# Side-chain swaps in a nanobody against a bacterial carrier domain

The nanobody covered a mostly helical surface of a bacterial carrier domain-containing protein. Methionine, isoleucine and other nonpolar side chains lay there alongside polar and charged ones, and the site extended into adjoining loops.

Target sequence: MTIEEKITLIAETLDTDQDNIKPDAELKSIEEWDSMGVISTIAMLDRKFGKILSAEQIEELKTVQDILNLMI

Starting nanobody sequence: ELQLVESGGGLVQAGGSLTVSCAASGFPISDYVMGWSRQAPGKERELVAGILTSGITVYADTVKGRFTISRDNAKNTLYLQMNSLKPEDTAMYYCARGVWGGPDGSRLRYYWGQGTQVTVSG

Predicted starting complex, target first:
């Protein structure tokens, strides 16, 4: 999966414009990164990539790149 | 068929506690992302708590530390324990079931029941 495909999937998961999803973007600066966006993204990581995050791992997510690193 | 029936709402004084319940039928709640949303008059619906199939929970900042979502898979029932209630918590509370949809099945869409009213006076 290319980085562009991963960015598209994150944007679709959060229901936001792809232009808002840049690898260095801070998640807290993204309007759609609220409780719904968080749970949707965590569920997507499990469903598509088999990644099940602990509560500590969820708190460690700070940037889009942190999400991209789990999309393998 | 598929049903979500909320109960346990009521009038409570500020600082009080209340537990709301959601009896689900037609599907096992353990297979879905489940959650609680709320909507006050004139406000947008807000997902205040969610529980993933793994059992991991997520909370809105406005309720974190005060609300606890849990599930009993054997009873097929979802719970929201609400502590330290504030007048701004006054809303209709809806049980929510997440279903994958949208383009490529990548977006969670929520379906919810009829709701149970929680009113916090104070």
């Amino acid at each position: 999966m290319t980085i562009e495909e991963k960015i598209t999937l994150i944007a679709e998961t959060l229901d936001t414009d792809q232009d808002n999803i840049k690898p260095d973007a801070e998640l807290k600066s993204i309007e759609e990164w609220d409780s719904m966006g968080v749970i949707s993204t965590i569920a997507m990581l499990d469903r598509k990539f088999g990644k099940i995050l602990s509560a500590e791992q969820i708190e460690e997510l700070k940037t889009v790149q942190d999400i991209l690193n789990l999309m393998i | 068929e598929l049903q979500l029936v909320e109960s346990g709402g009521g009038l409570v004084q500020a600082g009080g506690s209340l537990t709301v319940s959601c009896a689900a039928s037609g599907f096992p709640i353990s297979d879905y992302v489940m959650g609680w949303s709320r909507q006050a008059p004139g406000k947008e619906r807000e997902l205040v708590a969610g529980i993933l199939t793994s059992g991991i929970t997520v909370y809105a900042d406005t309720v974190k530390g005060r609300f606890t979502i849990s599930r009993d898979n054997a009873k097929n029932t979802l719970y929201l324990q609400m502590n330290s209630l504030k007048p701004e918590d006054t809303a209709m509370y809806y049980c929510a079931r997440g279903v994958w949809g949208g383009p490529d099945g990548s977006r969670l869409r929520y379906y919810w029941g009829q709701g149970t009213q929680v009113t916090v006076s104070g």

None of these nanobodies was made or assayed, and all structures and binding effects are predictions. Residues are numbered sequentially along each chain, not by an antibody scheme. Each design was built from, and compared with, the best one so far, called the working design.

## 1. Positions 100 and 106

Swapping tryptophan 100 to phenylalanine and serine 106 to threonine, both in the binder's third binding loop (CDR3), left predicted affinity about the same. Phe100 still lay against target Ala43 and Arg47 but no longer reached Met44. Thr106 hydrogen-bonded to target Thr13, as the serine's backbone had, and added packing against Leu9, Met44 and Lys48. A loss and a gain may have cancelled, and neither swap was kept.

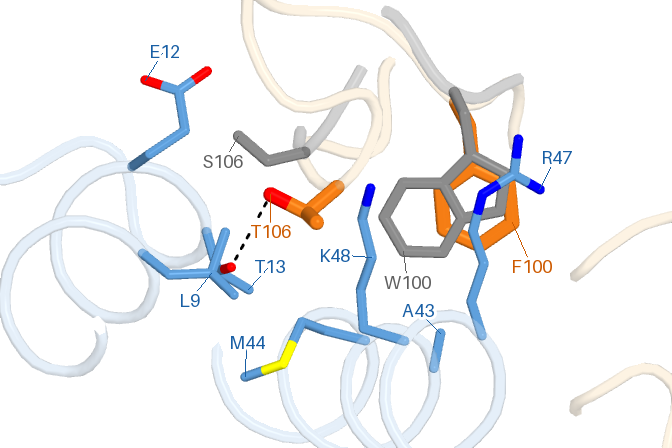
Tryptophan 100 to phenylalanine and serine 106 to threonine, with old side chains gray, new ones orange and target residues, including Thr13, Met44 and Arg47, blue. Each close-up shows one of several predicted models, with close polar atoms joined by dashes; a bond that most other predictions lack is treated as absent in the text.

## 2. Positions 58 and 100

With valine 58 to leucine in CDR2 and tryptophan 100 to tyrosine, the design ranked far lower. Val58 had fitted against target Ser35, Val38 and Ile39, whereas the longer leucine met Ile39 and Ile58. Tyr100 lost target Met44, while binder Leu52 left target Ala43 and binder Pro103 left target Glu12. The fit appeared broadly disturbed, though neither swap could be blamed alone. Both were dropped.

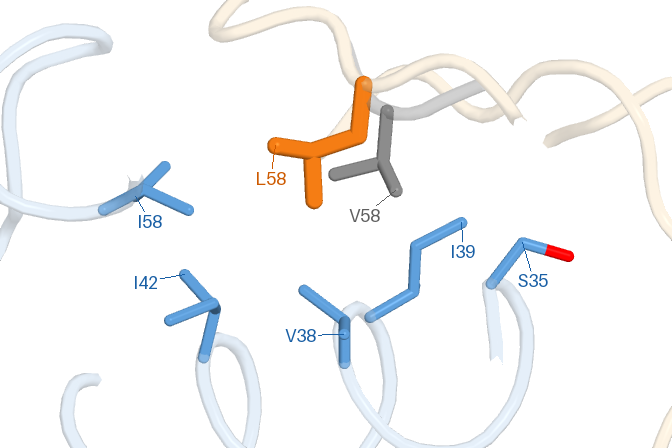
Valine 58 to leucine, beside target Ser35, Val38, Ile39 and Ile58.

## 3. Position 105

The modelled interaction got stronger on changing glycine 105 to serine in CDR3. The residue kept its backbone hydrogen bond to target Arg47, and the backbones of binder Gly102 and Pro103 now bonded to that arginine too. Binder Ser106 gained a bond to the backbone of target Leu9, although Pro103 and Arg107 lost contacts with target Glu12. Serine is less flexible than glycine and may have settled the loop around Arg47. This became the working design.

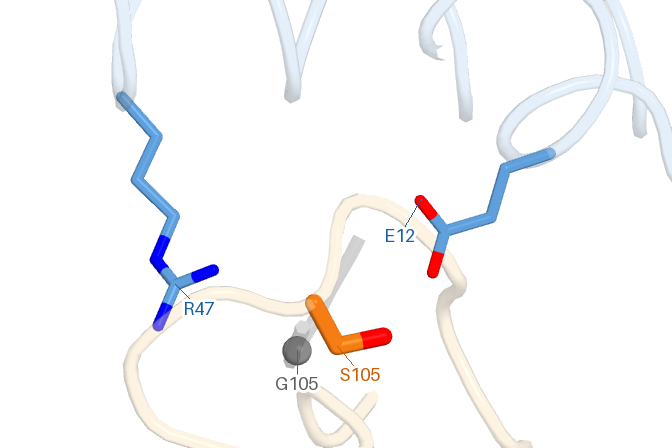
Glycine 105 to serine, with target Glu12 and Arg47.

## 4. Position 52

Shortening leucine 52 to alanine in CDR2 was computed to be unfavorable. Leucine had rested on target Ile42 and Ala43, while alanine only grazed Ile39 and Ile42. Some packing appeared elsewhere, but binder Ser105 lost its hydrogen bond to target Arg47, and Ser106 lost its bonds to the target backbone at Leu9 and Thr13. A methyl group was probably too small to cover this nonpolar stretch of helix, and Leu52 stayed.

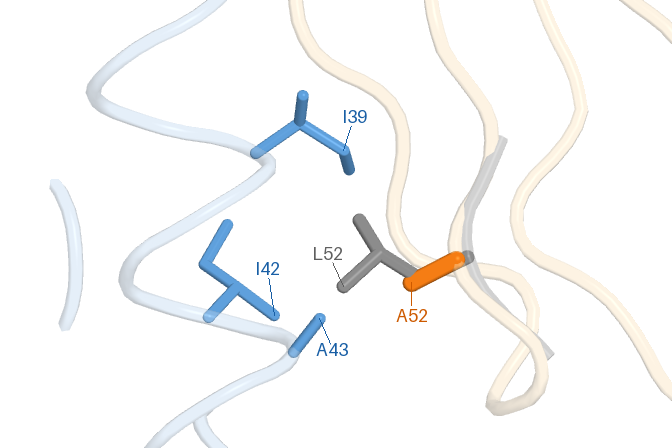
Leucine 52 to alanine, facing target Ile39, Ile42 and Ala43.

## 5. Positions 54 and 105

Serine 54 to threonine in CDR2, combined with serine 105 to glycine, scored below the working design. Thr54 packed against target Ile52, which serine had only brushed. However, the hydrogen bonds to target Arg47 and Leu9 gained in design 3 disappeared. Since that design had isolated the effect of position 105, the return to glycine was the likelier cause. Neither swap was carried forward.

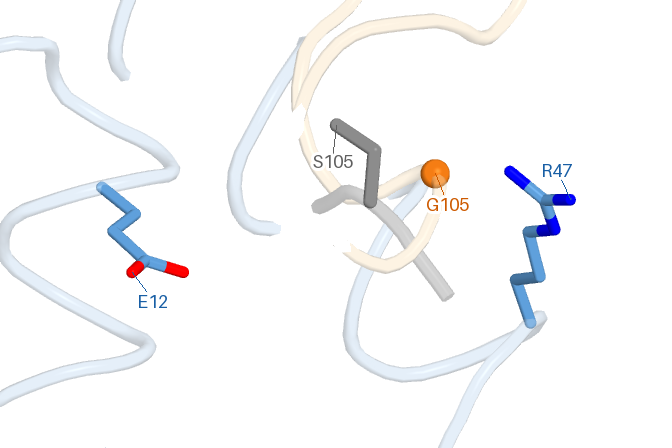
Serine 105 to glycine, with target Glu12 and Arg47.

## 6. Position 107

Changing arginine 107 to asparagine in CDR3 gave a far lower predicted affinity. Arg107 had lain against Asp15, in a target loop, and formed a salt bridge with it. The variant could not be placed reliably on the target, so its contacts were unknown. A short, neutral asparagine cannot supply that charge pairing, which plausibly contributed to the drop. The arginine was retained.

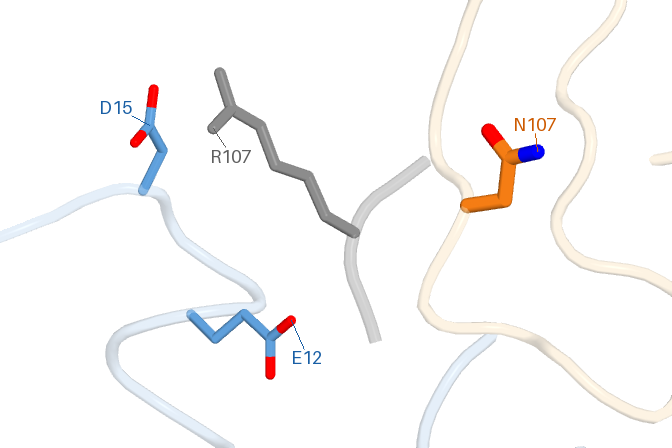
Arginine 107 to asparagine, overlaid on the earlier design's pose, with target Glu12 and Asp15.

## 7. Positions 56 and 106

The design carrying isoleucine 56 to leucine in CDR2 and serine 106 to valine ranked about level with the working design. Residue 56 moved from target Ser54 to Ala55 and Ile58. Val106 gave up serine's hydrogen bonds to target Leu9, Glu12 and Thr13, packing against those residues as well as Met44 and Lys48. Binder Trp100 lost touch with target Met44. The exchanges brought no net benefit, and the pair was set aside.

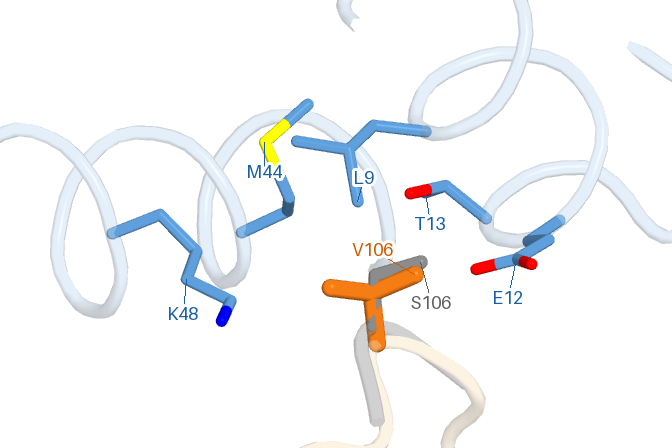
Serine 106 to valine, among target Leu9, Glu12, Thr13, Met44 and Lys48.

## 8. Positions 98 and 106

Glycine 98 to alanine in CDR3, together with serine 106 to valine, scored above the working design. Val106 again traded hydrogen bonds for packing between the target helices bearing Leu9 and Met44, and binder Trp100 again lost Met44. Residue 98 had no persistent target contact in either form, so the contacts did not explain the difference from design 7. Alanine may have steadied the base of the loop, or binder Leu56 may earlier have masked a gain from valine. Both swaps entered the working design, with the credit unresolved.

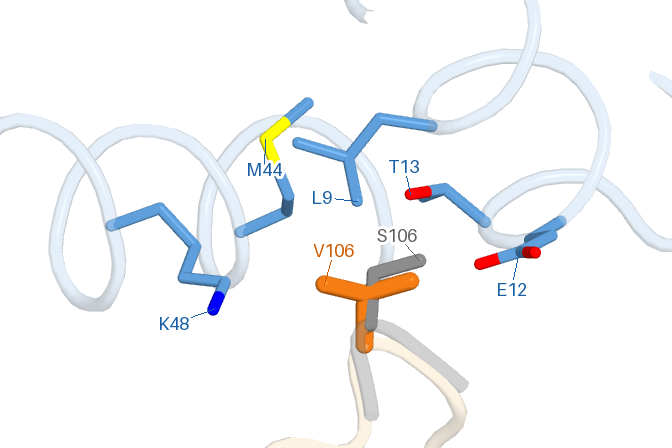
Serine 106 to valine, shown with target Leu9, Glu12, Thr13, Met44 and Lys48.

## 9. Position 100

Swapping tryptophan 100 to glutamate made the modelled interaction much weaker. Glutamate formed a salt bridge with target Arg47 but lost the ring's packing against Ala43, and the backbone of binder Pro103 no longer bonded to Arg47. A charge pair apparently could not replace a broad aromatic surface, and it may have competed with the loop for the arginine. Trp100 was kept.

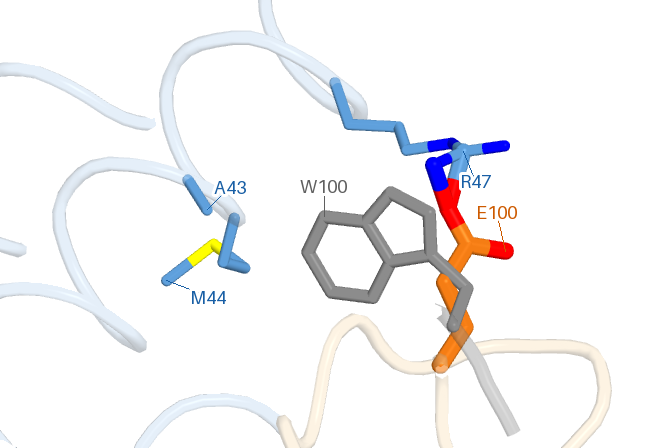
Tryptophan 100 to glutamate, near target Ala43, Met44 and Arg47.

## 10. Position 50

Glycine 50 to arginine in CDR2 was computed to be strongly unfavorable. Arginine pressed against target Ile39, which glycine had scarcely reached. Meanwhile, binder Leu47 in the framework lost its backbone hydrogen bond to target Ser35, and binder Leu52 and Val58 lost target Ala43 and Val38, respectively. A long, charged side chain over this nonpolar spot probably wedged the surfaces apart. The swap was discarded.

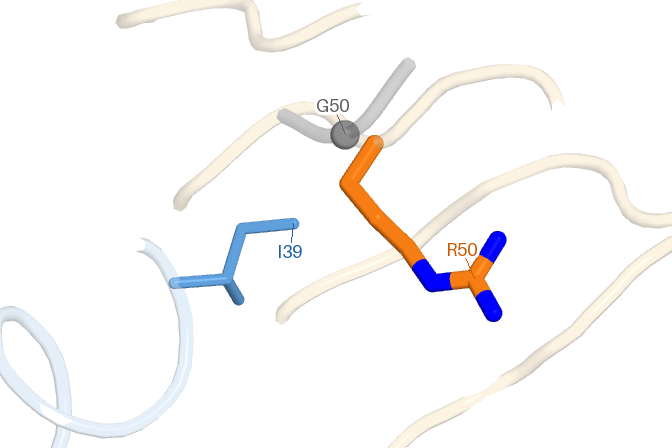
Glycine 50 to arginine, next to target Ile39.

## 11. Position 102

The design with glycine 102 to glutamine ranked lower. The backbone hydrogen bond from this CDR3 position to target Arg47 was lost, leaving only a glancing contact. Glycine can adopt backbone angles that are costly for other residues, and the loop may have needed that freedom to make the bond. Gly102 remained.

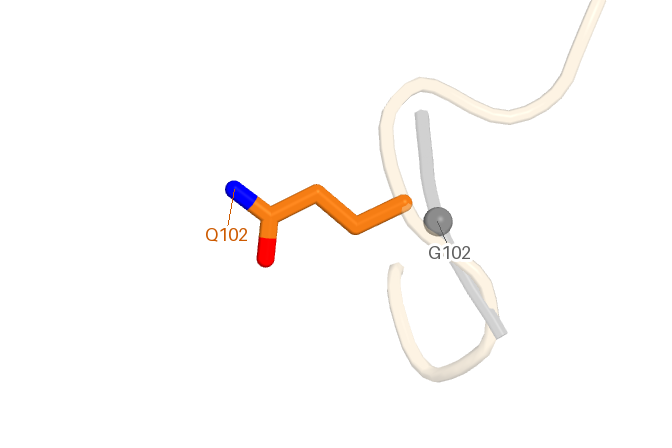
Glycine 102 to glutamine, with no target residue near enough to be drawn.

## 12. Position 52

Predicted affinity was essentially unchanged by leucine 52 to methionine. Methionine preserved the contacts with target Ile42 and Ala43 and also reached Ile39. Taken with the alanine variant, this suggested that the position needed nonpolar bulk but tolerated different shapes. The working design kept leucine.

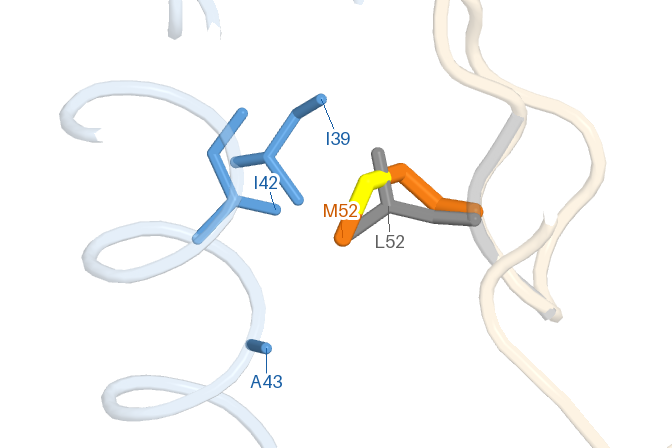
Leucine 52 to methionine, beside target Ile39, Ile42 and Ala43.

## 13. Position 103

The modelled interaction got weaker with proline 103 to leucine in CDR3. The backbone hydrogen bond to target Arg47 persisted, and leucine added no packing, so the contacts offered no explanation. An effect on loop shape was possible but not demonstrated. The swap was not kept.

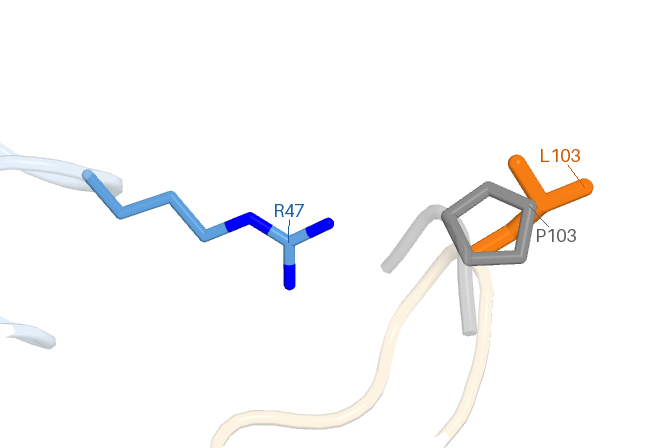
Proline 103 to leucine, with target Arg47.

## 14. Position 53

Threonine 53 to lysine in CDR2 was computed to be roughly neutral. Threonine had made marginal contact with target Asp46, and lysine formed no lasting contact despite its complementary charge. The flexible side chain probably remained in solvent, where it would contribute little. Thr53 stayed in place.

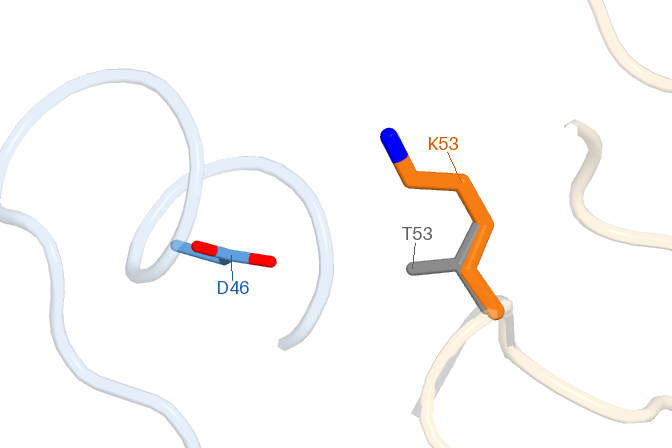
Threonine 53 to lysine, with target Asp46.

## 15. Position 110

Predicted affinity was higher after swapping tyrosine 110 to tryptophan in CDR3. Tyrosine had covered target Met36, and the larger ring spanned both Met36 and Ile39. Binder Val33, in CDR1, and Leu52 also gained contact with target Ile39, while binder Leu47 settled against target Ser35. The indole seemed to complete a nonpolar cluster on this helix, and the variant became the working design.

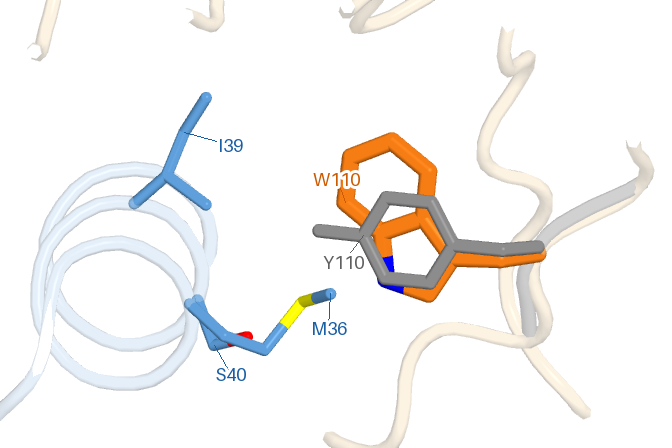
Tyrosine 110 to tryptophan, alongside target Met36, Ile39 and Ser40.

## 16. Position 103

With proline 103 to methionine, the design scored about the same as the working design. The backbone bond to target Arg47 held, and binder Ile56 picked up a contact with target Ser54. Proline's ring was therefore apparently dispensable, at least in this background, and the contacts did not show why leucine had fared worse. The swap was not adopted.

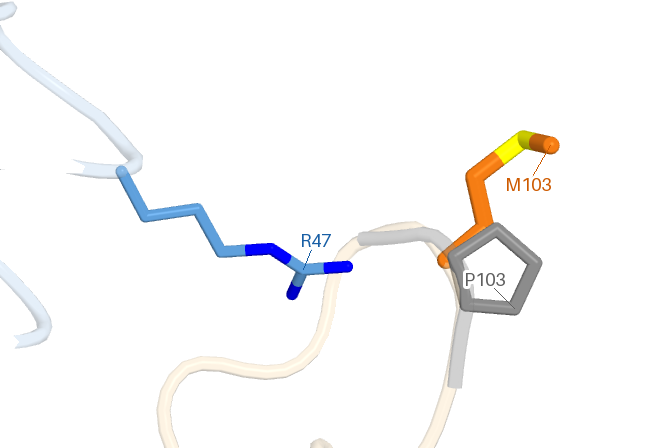
Proline 103 to methionine, with target Arg47.

## 17. Position 107

Exchanging arginine 107 to lysine left the modelled interaction about as strong as before. Lysine reproduced both the packing against target Glu12 and the salt bridge with Asp15, and binder Ile56 gained contact with target Ser54. Set against the asparagine variant, this pointed to a long, positively charged side chain as the feature that mattered. Arg107 was retained.

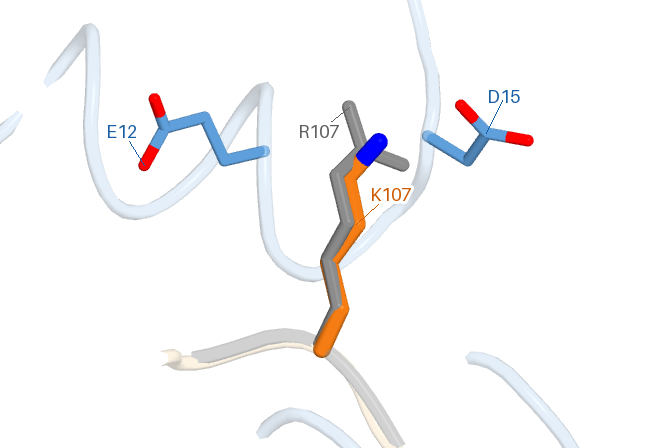
Arginine 107 to lysine, near target Glu12 and Asp15.

## The final design

Design 15 was the best overall and ranked far higher than the starting nanobody. It carried glycine 98 to alanine, glycine 105 to serine, serine 106 to valine and tyrosine 110 to tryptophan, all in CDR3. Its interface was predicted with confidence.

Final nanobody sequence: ELQLVESGGGLVQAGGSLTVSCAASGFPISDYVMGWSRQAPGKERELVAGILTSGITVYADTVKGRFTISRDNAKNTLYLQMNSLKPEDTAMYYCARAVWGGPDSVRLRWYWGQGTQVTVSG

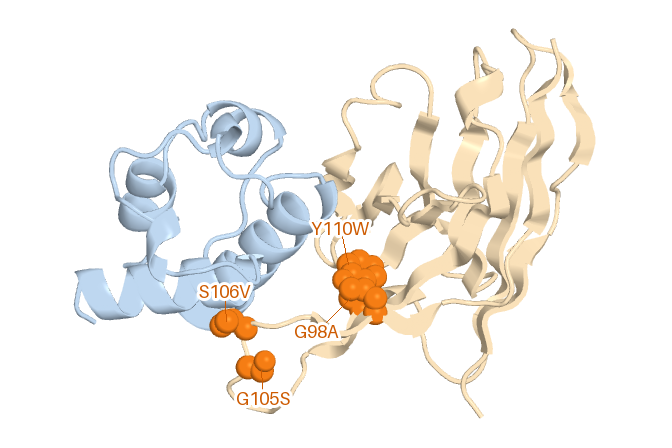
The final complex, with the target pale blue, the binder pale orange and side chains that differ from the start as orange spheres.

## What the predictions favored

Along the target helix from Ser35 to Ala43, the predictions favored closely fitted nonpolar side chains. Binder Val33, Leu52, Val58 and Trp110 converged on target Ile39, flanked by binder Leu47 and Leu108. Tryptophan was preferred to tyrosine at 110, leucine or methionine suited 52, and glycine was much preferred to arginine at 50.

Around target Arg47, the favored arrangement was an aromatic ring at binder position 100 and backbone hydrogen bonds from Gly102, Pro103 and Ser105. Nearby, binder Val106 packed between helices and was favorable when paired with Ala98. Either arginine or lysine at 107 served as the partner for target Asp15.

The predictions argued against a large, charged residue at binder position 50, a small one at 52, an acidic one at 100 and a short, neutral one at 107. They also disfavored Gln102, Leu103, Gly105 and the combination of Leu58 with Tyr100. A new contact, even a salt bridge, did not by itself raise predicted affinity, so each swap was best judged together with the packing and backbone bonds around it.